# Tuning a minibinder against a molybdopterin synthase sulfur carrier subunit

The starting design was a 94-residue helical minibinder, set against the sulfur carrier subunit of molybdopterin synthase from Betaproteobacteria.

Target sequence: MPKINLRLFALLREQTGVDRESLQTSAQSVAALRAELVQRGGAWASLQESARFKAAINQTLAGEDHAIQDGDEVAFFPPVTGG

Starting binder: DNLSDSEIHNISSETISDVRKEDLEVFKKLVKAAKEDDLEKIINLLIEFVKKKKKPKLVKKLEIVLELIKDPKMYDRIMTMNKIIINYFAQKLQ

Computed backbone of the complex, before any changes:
């Protein structure tokens, strides 16, 4: 199973208490990973709202269909303002 | 004088967006500093830009950020946050 490095920022980090997490996942896309994390419940449920939390793979913005590979750093963060 | 992760993200996002729109030469310096992982230079460039805009409350907040990054964990988090934002606006040049 692929192993990824999860990074959370801003409100999501504040509410989950997670800065970094190593995660084994069968998710093959940002959307699939988002859905997996949402099922944890609690503060993680806010990830359901993809308009509120964007994804970056290896520090570059990634769309919902973007593939996830072993060793990827996947970050979730609020939208960049002014954009 | 305390800034949350959310507030720091918003400050960086809004200020970097304004730099990209208003001063492309400073934005190019931000991109270079981000490639060099030089967060102190990033924050100082933002401070200089905001001083020219006559926003003293925002200058004070950025000076607080400059003190916060003396902590290595804060440096790492804020550096990554700013790289993602800078990379986002650099891609929008294309």
């Amino acid at each position: 199973m692929p192993k990824i490095n999860l990074r959370l920022f801003a409100l999501l980090r504040e509410q989950t208490g997670v800065d970094r997490e190593s995660l084994q996942t069968s998710a093959q896309s940002v959307a699939a990973l988002r859905a997996e994390l949402v099922q944890r419940g609690g503060a993680w449920a806010s990830l359901q709202e993809s308009a509120r939390f964007k994804a970056a793979i290896n520090q570059t913005l990634a769309g919902e269909d973007h593939a996830i590979q072993d060793g990827d750093e996947v970050a979730f963060f609020p939208p960049v303002t002014g954009g | 004088d305390n800034l949350s992760d959310s507030e720091i993200h918003n400050i960086s996002s809004e200020t970097i967006s304004d730099v990209r729109k208003e001063d492309l030469e400073v934005f190019k310096k931000l991109v270079k500093a981000a490639k060099e992982d030089d967060l102190e230079k990033i924050i100082n460039l933002l401070i200089e830009f905001v001083k020219k805009k006559k926003k003293p409350k925002l200058v004070k907040k950025l000076e607080i950020v400059l003190e916060l990054i003396k902590d290595p964990k804060m440096y790492d988090r804020i550096m990554t946050m700013n790289k993602i934002i800078i990379n986002y606006f650099a891609q929008k040049l294309q």

The binder met the target with two helices. Helix 1 ran from the target's A10 to E14 stretch to its C-terminal tail, P78 to G83. Helix 5 lay across the strands carrying target R7, F9, A56 and F77, and reached the loop holding Q59 and L61.

All the complexes here were modeled, and every binding outcome is a prediction drawn from them rather than a measurement. Each variant added one mutation to the template, the best design up to that point, and was compared with it.

## Helix 5 and the target's strands

The first mutation was D76->N, at a binder aspartate that formed salt bridges with target R7 and R20. Computed binding held steady, and the starting design remained the template. The asparagine hydrogen-bonded to both arginines, which suggests that a neutral polar partner could serve them about as well as a charged one.

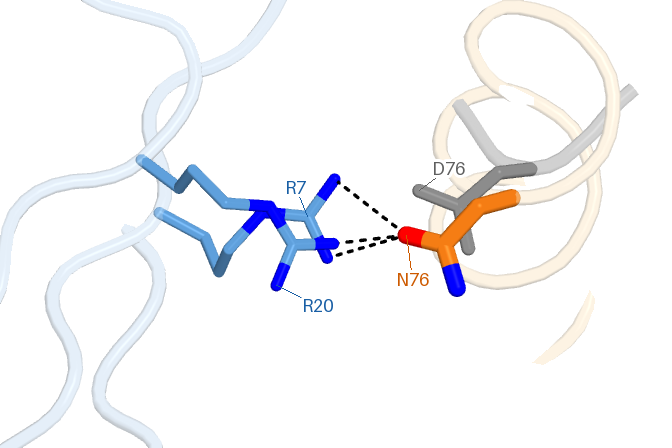
D76->N beside target R7 and R20, with the old side chain in gray, the new one in orange and target residues in blue. Each close-up shows one of several predicted models, with close polar atoms joined by dashes; the text counts only contacts that most of the models share.

Y88->E replaced a binder tyrosine that rested against target L61 and V80. The variant ranked about level with the template. Glutamate reached the same residues, presumably through its methylene groups, while binder D5 lost its salt bridge to target R13. The aromatic ring apparently offered little advantage here.

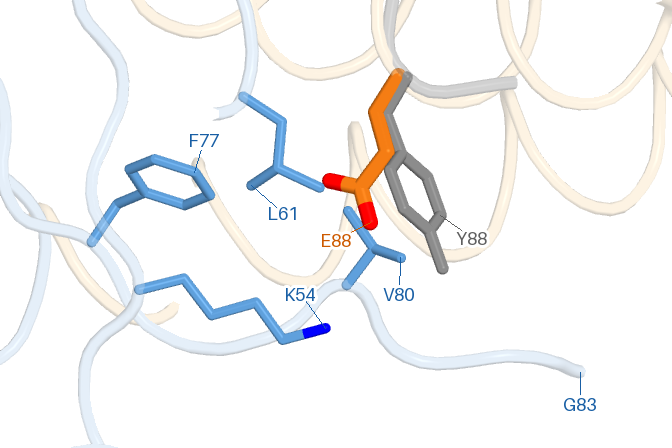
Y88->E with target K54, L61, F77, V80 and G83.

## Around the target's tail

Binder S13 lay against target V80 and hydrogen-bonded to both the backbone and side chain of T81. With S13->A, predicted affinity was essentially unchanged. Alanine kept the V80 contact but gave up the hydrogen bonds. These may have been worth little because water can satisfy the same groups.

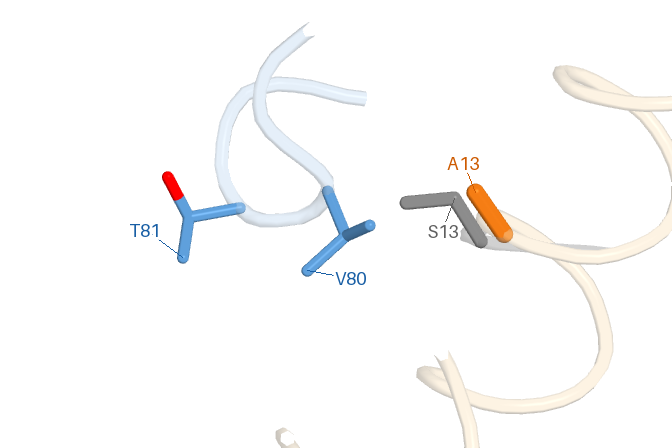
S13->A next to target V80 and T81.

F89->R put a charge where the binder's phenylalanine had touched target V80 and G83. There was no clear predicted gain or loss. Arginine exchanged that packing for hydrogen bonds to the backbone of target T81 and G82, so the ring seemed dispensable.

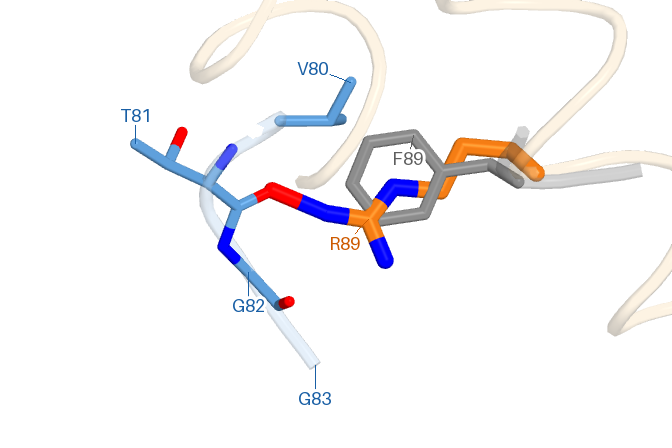
F89->R along the target's tail, V80 to G83.

Y88->I again changed the binder tyrosine lying on target L61 and V80. Computed binding went up, and this variant became the template. Isoleucine kept those neighbors and also reached target F77. Its compact, branched shape probably suited this hydrophobic patch better than either tyrosine or glutamate.

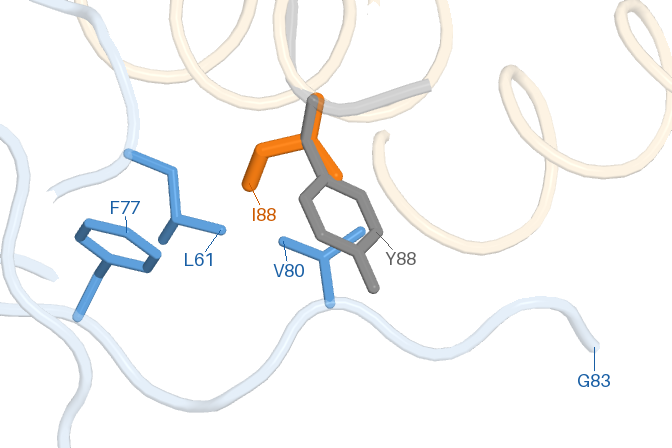
Y88->I among target L61, F77, V80 and G83.

## Helix 1 and its neighboring loop

In the new template, binder S17 only grazed target T81, G82 and G83. S17->N left the ranking about where it was. Asparagine settled against G82, and hydrogen bonds appeared from binder H9 to the target's P78 backbone and from binder T80 to target R7. The extra contacts brought no evident benefit.

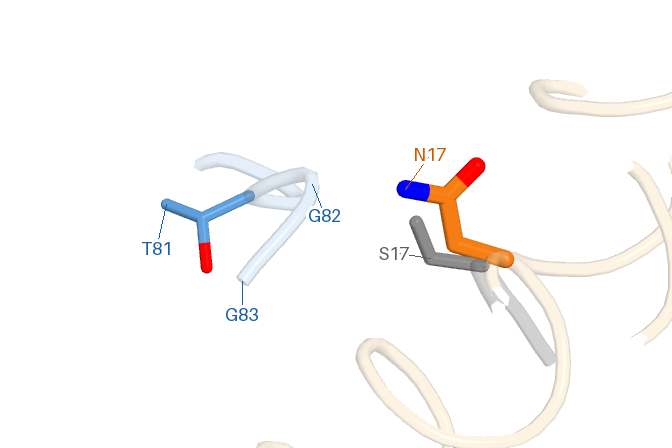
S17->N near target T81, G82 and G83.

S4->G removed a side chain from the binder's opening loop, where serine had brushed target E14. Predicted affinity stayed much the same. Glycine was just as loosely in touch with E14, as would be expected for a position on the fringe of the interface.

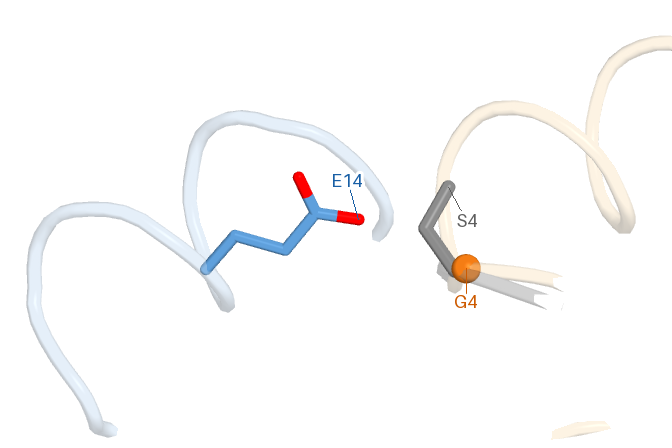
S4->G near target E14.

## The face over L61, F77 and F9

I88->L exchanged the binder isoleucine, which touched target L61, F77 and V80, for its isomer. The result was a predicted loss, so isoleucine stayed. Leucine held on to L61 and V80 but missed F77, as tyrosine and glutamate had. Hydrophobicity alone was evidently not enough, and branching close to the backbone may be what brought isoleucine within reach of that ring.

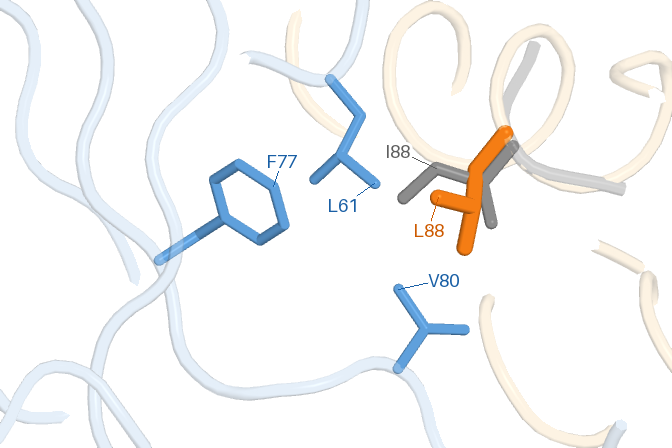
I88->L against target L61, F77 and V80.

R77->H altered a binder arginine in mixed surroundings. It lay against target F9, R13 and D19 and formed a salt bridge with D19, but also held its positive charge close to that of R13. The variant ranked better and took over as the template.

Histidine touched the same residues and hydrogen-bonded to D19. Being mostly neutral, it probably relieved the repulsion from R13. Binder D5 also gained a hydrogen bond to the target's A10 backbone, and binder T80 packed against and hydrogen-bonded to target R7. That last bond had also appeared in variants with no predicted gain, so it was unlikely to be the whole explanation.

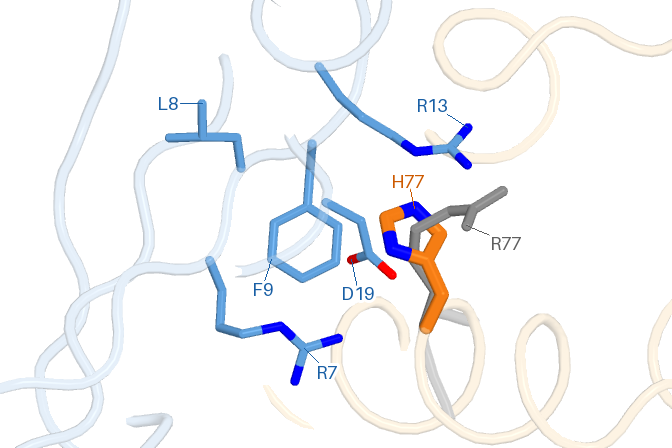
R77->H with target R7, L8, F9, R13 and D19.

## Along helix 1

Binder H9 sat against target A10 and P78. After H9->F, predicted affinity was higher, and the mutation joined I88 and H77 in the template. The phenylalanine kept both contacts and extended to the target's F9, F77 and V80. A larger, nonpolar ring likely filled this hydrophobic hollow more completely, without burying the polar nitrogens of histidine.

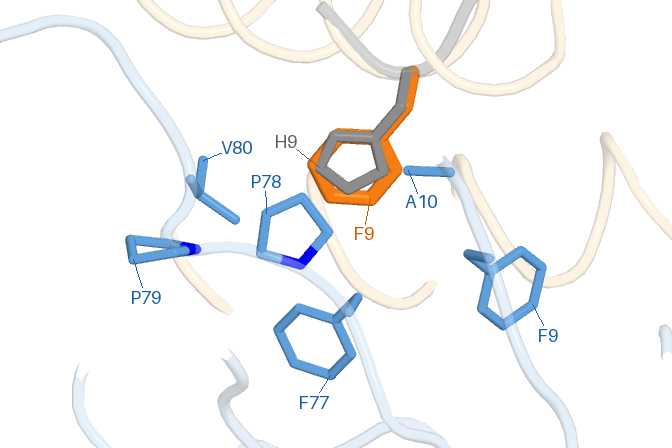
H9->F among target F9, A10, F77, P78, P79 and V80.

S17->G stripped the side chain from a binder serine that by now rested on target G82. Computed binding hardly moved. Glycine only skimmed target G83, while binder F89 picked up contact with G82. Since serine, asparagine and glycine all fared alike, position 17 seemed to contribute little.

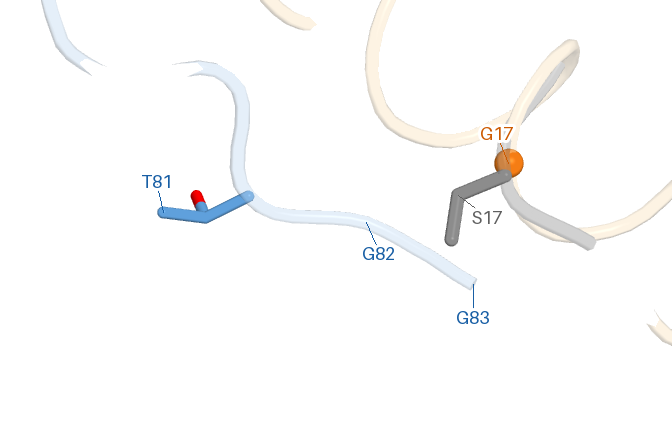
S17->G beside target T81, G82 and G83.

S6->Y placed a large ring where the binder's serine had nestled against target A10. The serine had hydrogen-bonded to the L11 backbone and to E14, and its own backbone made another bond to E14. Computed binding went down, and the serine was kept.

Tyrosine packed against A10 and L11 and preserved the backbone bond to E14, but the other hydrogen bonds disappeared. The site probably needed a short side chain that held its hydroxyl near the start of the target's helix, and added packing did not compensate.

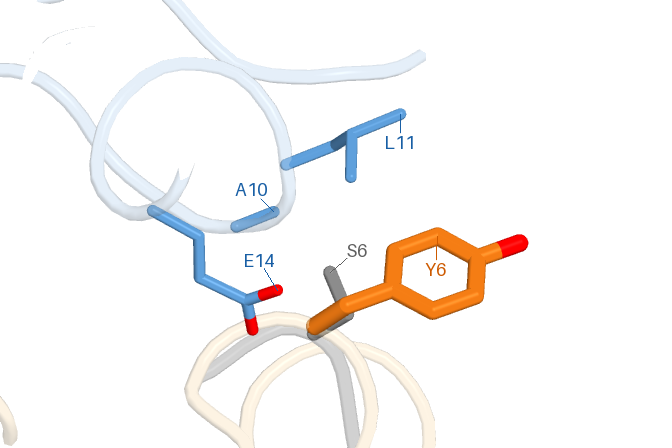
S6->Y next to target A10, L11 and E14.

## The binder's outer surface

D1->P changed the binder's first residue, which had no lasting contact with the target. The ranking stayed about the same. Proline made no steady contact either, so its rigidity probably had little bearing on the interface.

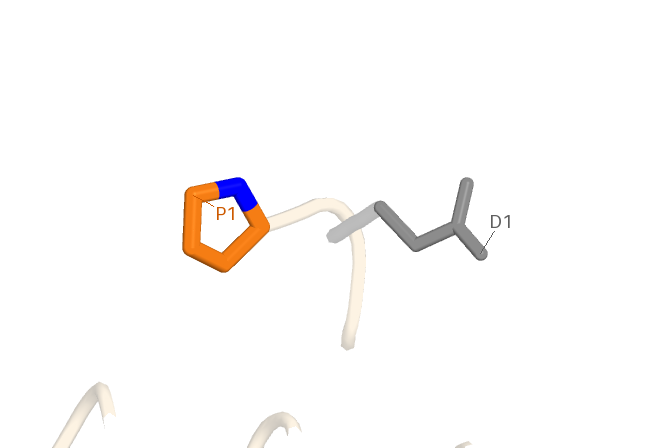
D1->P, with no target residue close enough to draw.

K57->E reversed a charge on binder helix 4, at a lysine that did not engage the target. Predicted affinity was similar to the template's. The glutamate also stayed clear, presumably too far away for its charge to matter.

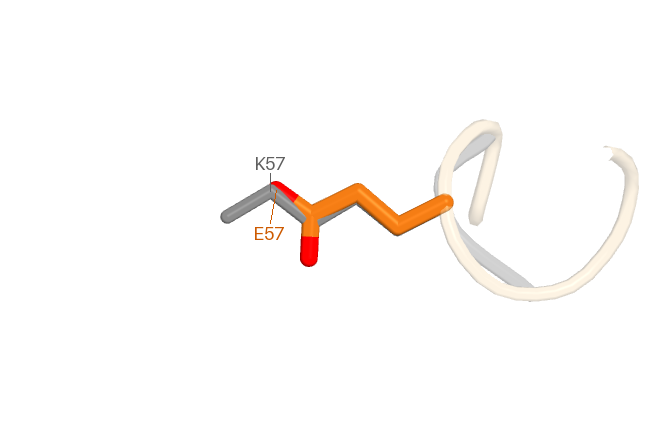
K57->E, with no target residue in range to show.

The binder's own E14, on helix 1, made only glancing contact with target T81. E14->S came out roughly even in computed binding. The shorter serine lost that touch, which had apparently been incidental.

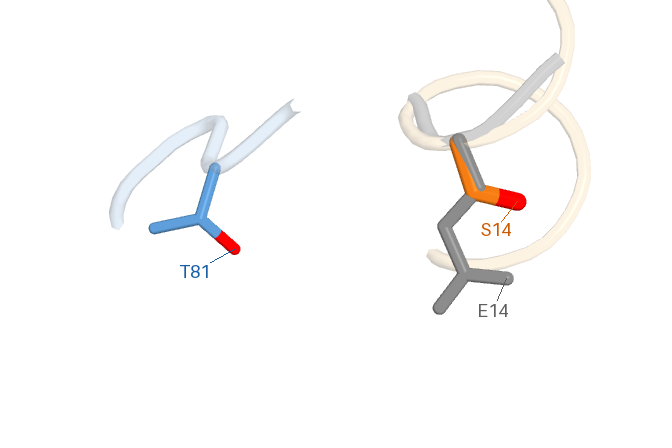
Binder E14->S near target T81.

## Near V80 and beyond

I85->R introduced a long, charged side chain where a helix 5 isoleucine had packed against target V80. The predicted loss was large, and the mutation was dropped. Arginine still touched V80, but other contacts gave way: binder S6 with target A10, binder I84 with target A56, and the hydrogen bond from binder S13 to the target's T81 backbone. A bulky charge in this nonpolar spot probably disturbed the seating of both helices.

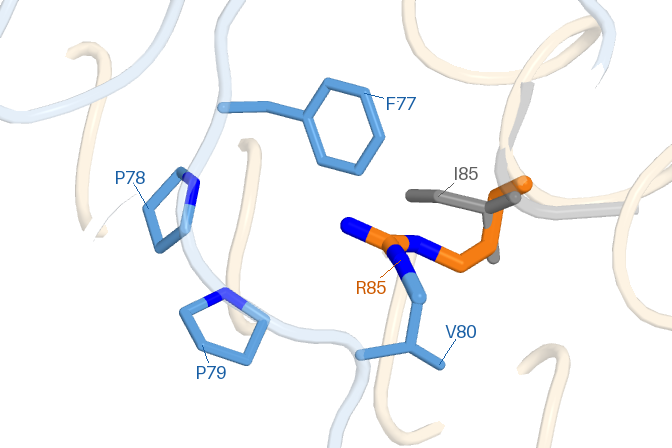
I85->R with target F77, P78, P79 and V80.

One helical turn along, F89->D replaced the binder phenylalanine resting on target V80. The variant ranked on a par with the template. Aspartate scarcely reached V80. With either charge tolerated here, position 89 looked like an exposed rim position.

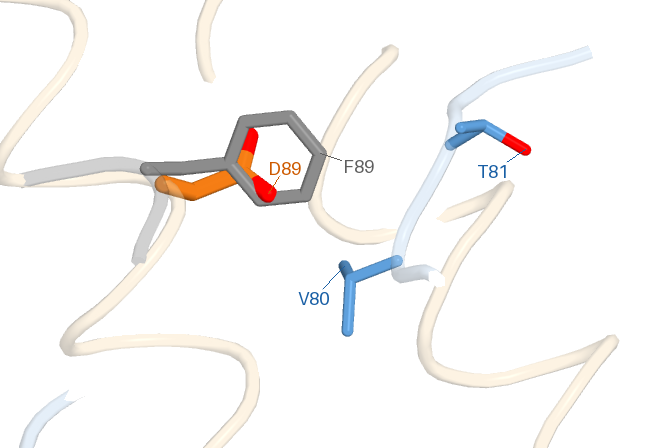
F89->D beside target V80 and T81.

D23->N neutralized an aspartate in a binder loop that had no steady contact with the target. Computed binding showed no real shift. Asparagine likewise remained outside the interface, which likely explains the indifference.

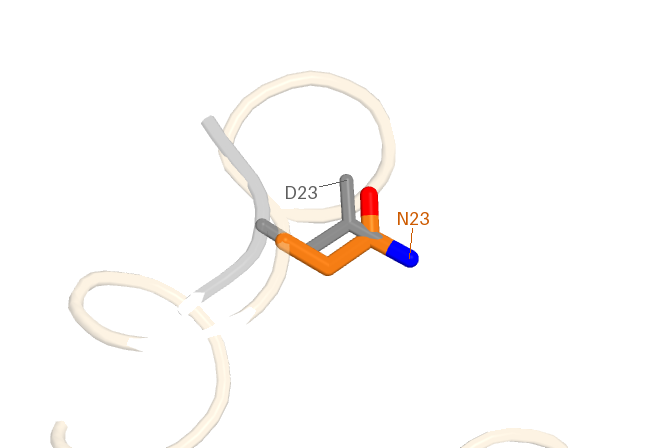
D23->N, with no target residue near enough to appear.

## The whole interface

The best design carried Y88->I, R77->H and H9->F. Its predicted binding ranked far better than that of the starting design, and its interface was modeled with confidence.

Final binder: DNLSDSEIFNISSETISDVRKEDLEVFKKLVKAAKEDDLEKIINLLIEFVKKKKKPKLVKKLEIVLELIKDPKMYDHIMTMNKIIINIFAQKLQ

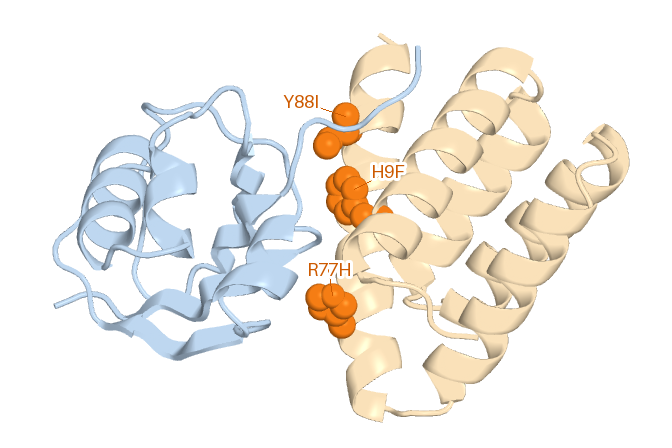
The final complex, with the target in pale blue, the binder in pale orange and the side chains that differ from the start as orange spheres.

## What this target wants

The predictions favor close nonpolar packing over the target's F9, A10, L61, F77, P78 and V80. Phenylalanine suits binder position 9 and isoleucine suits position 88, and each reached target F77 where the alternatives did not. Isoleucine at binder position 85 is worth preserving. Binder T80, M81 and I84 also covered target F9, while K83 and N87 hydrogen-bonded to target Q59, though none of these was varied.

At the polar edge, the models favor a small hydrogen-bonding serine at binder position 6, facing target L11 and E14. They prefer histidine to arginine at position 77, near target R13. Its hydrogen bond to target D19 came and went, whereas its packing on target F9 remained in the final model. Position 76 can meet target R7 and R20 with either aspartate or asparagine.

The changes to avoid, on these predictions, are a long, charged side chain at binder position 85, a bulky ring at 6, leucine in place of isoleucine at 88, and arginine beside target R13. Binder positions 13, 14, 17 and 89 along the target's tail tolerated the substitutions tried, as did the outlying positions 1, 4, 23 and 57, but none offered a predicted gain.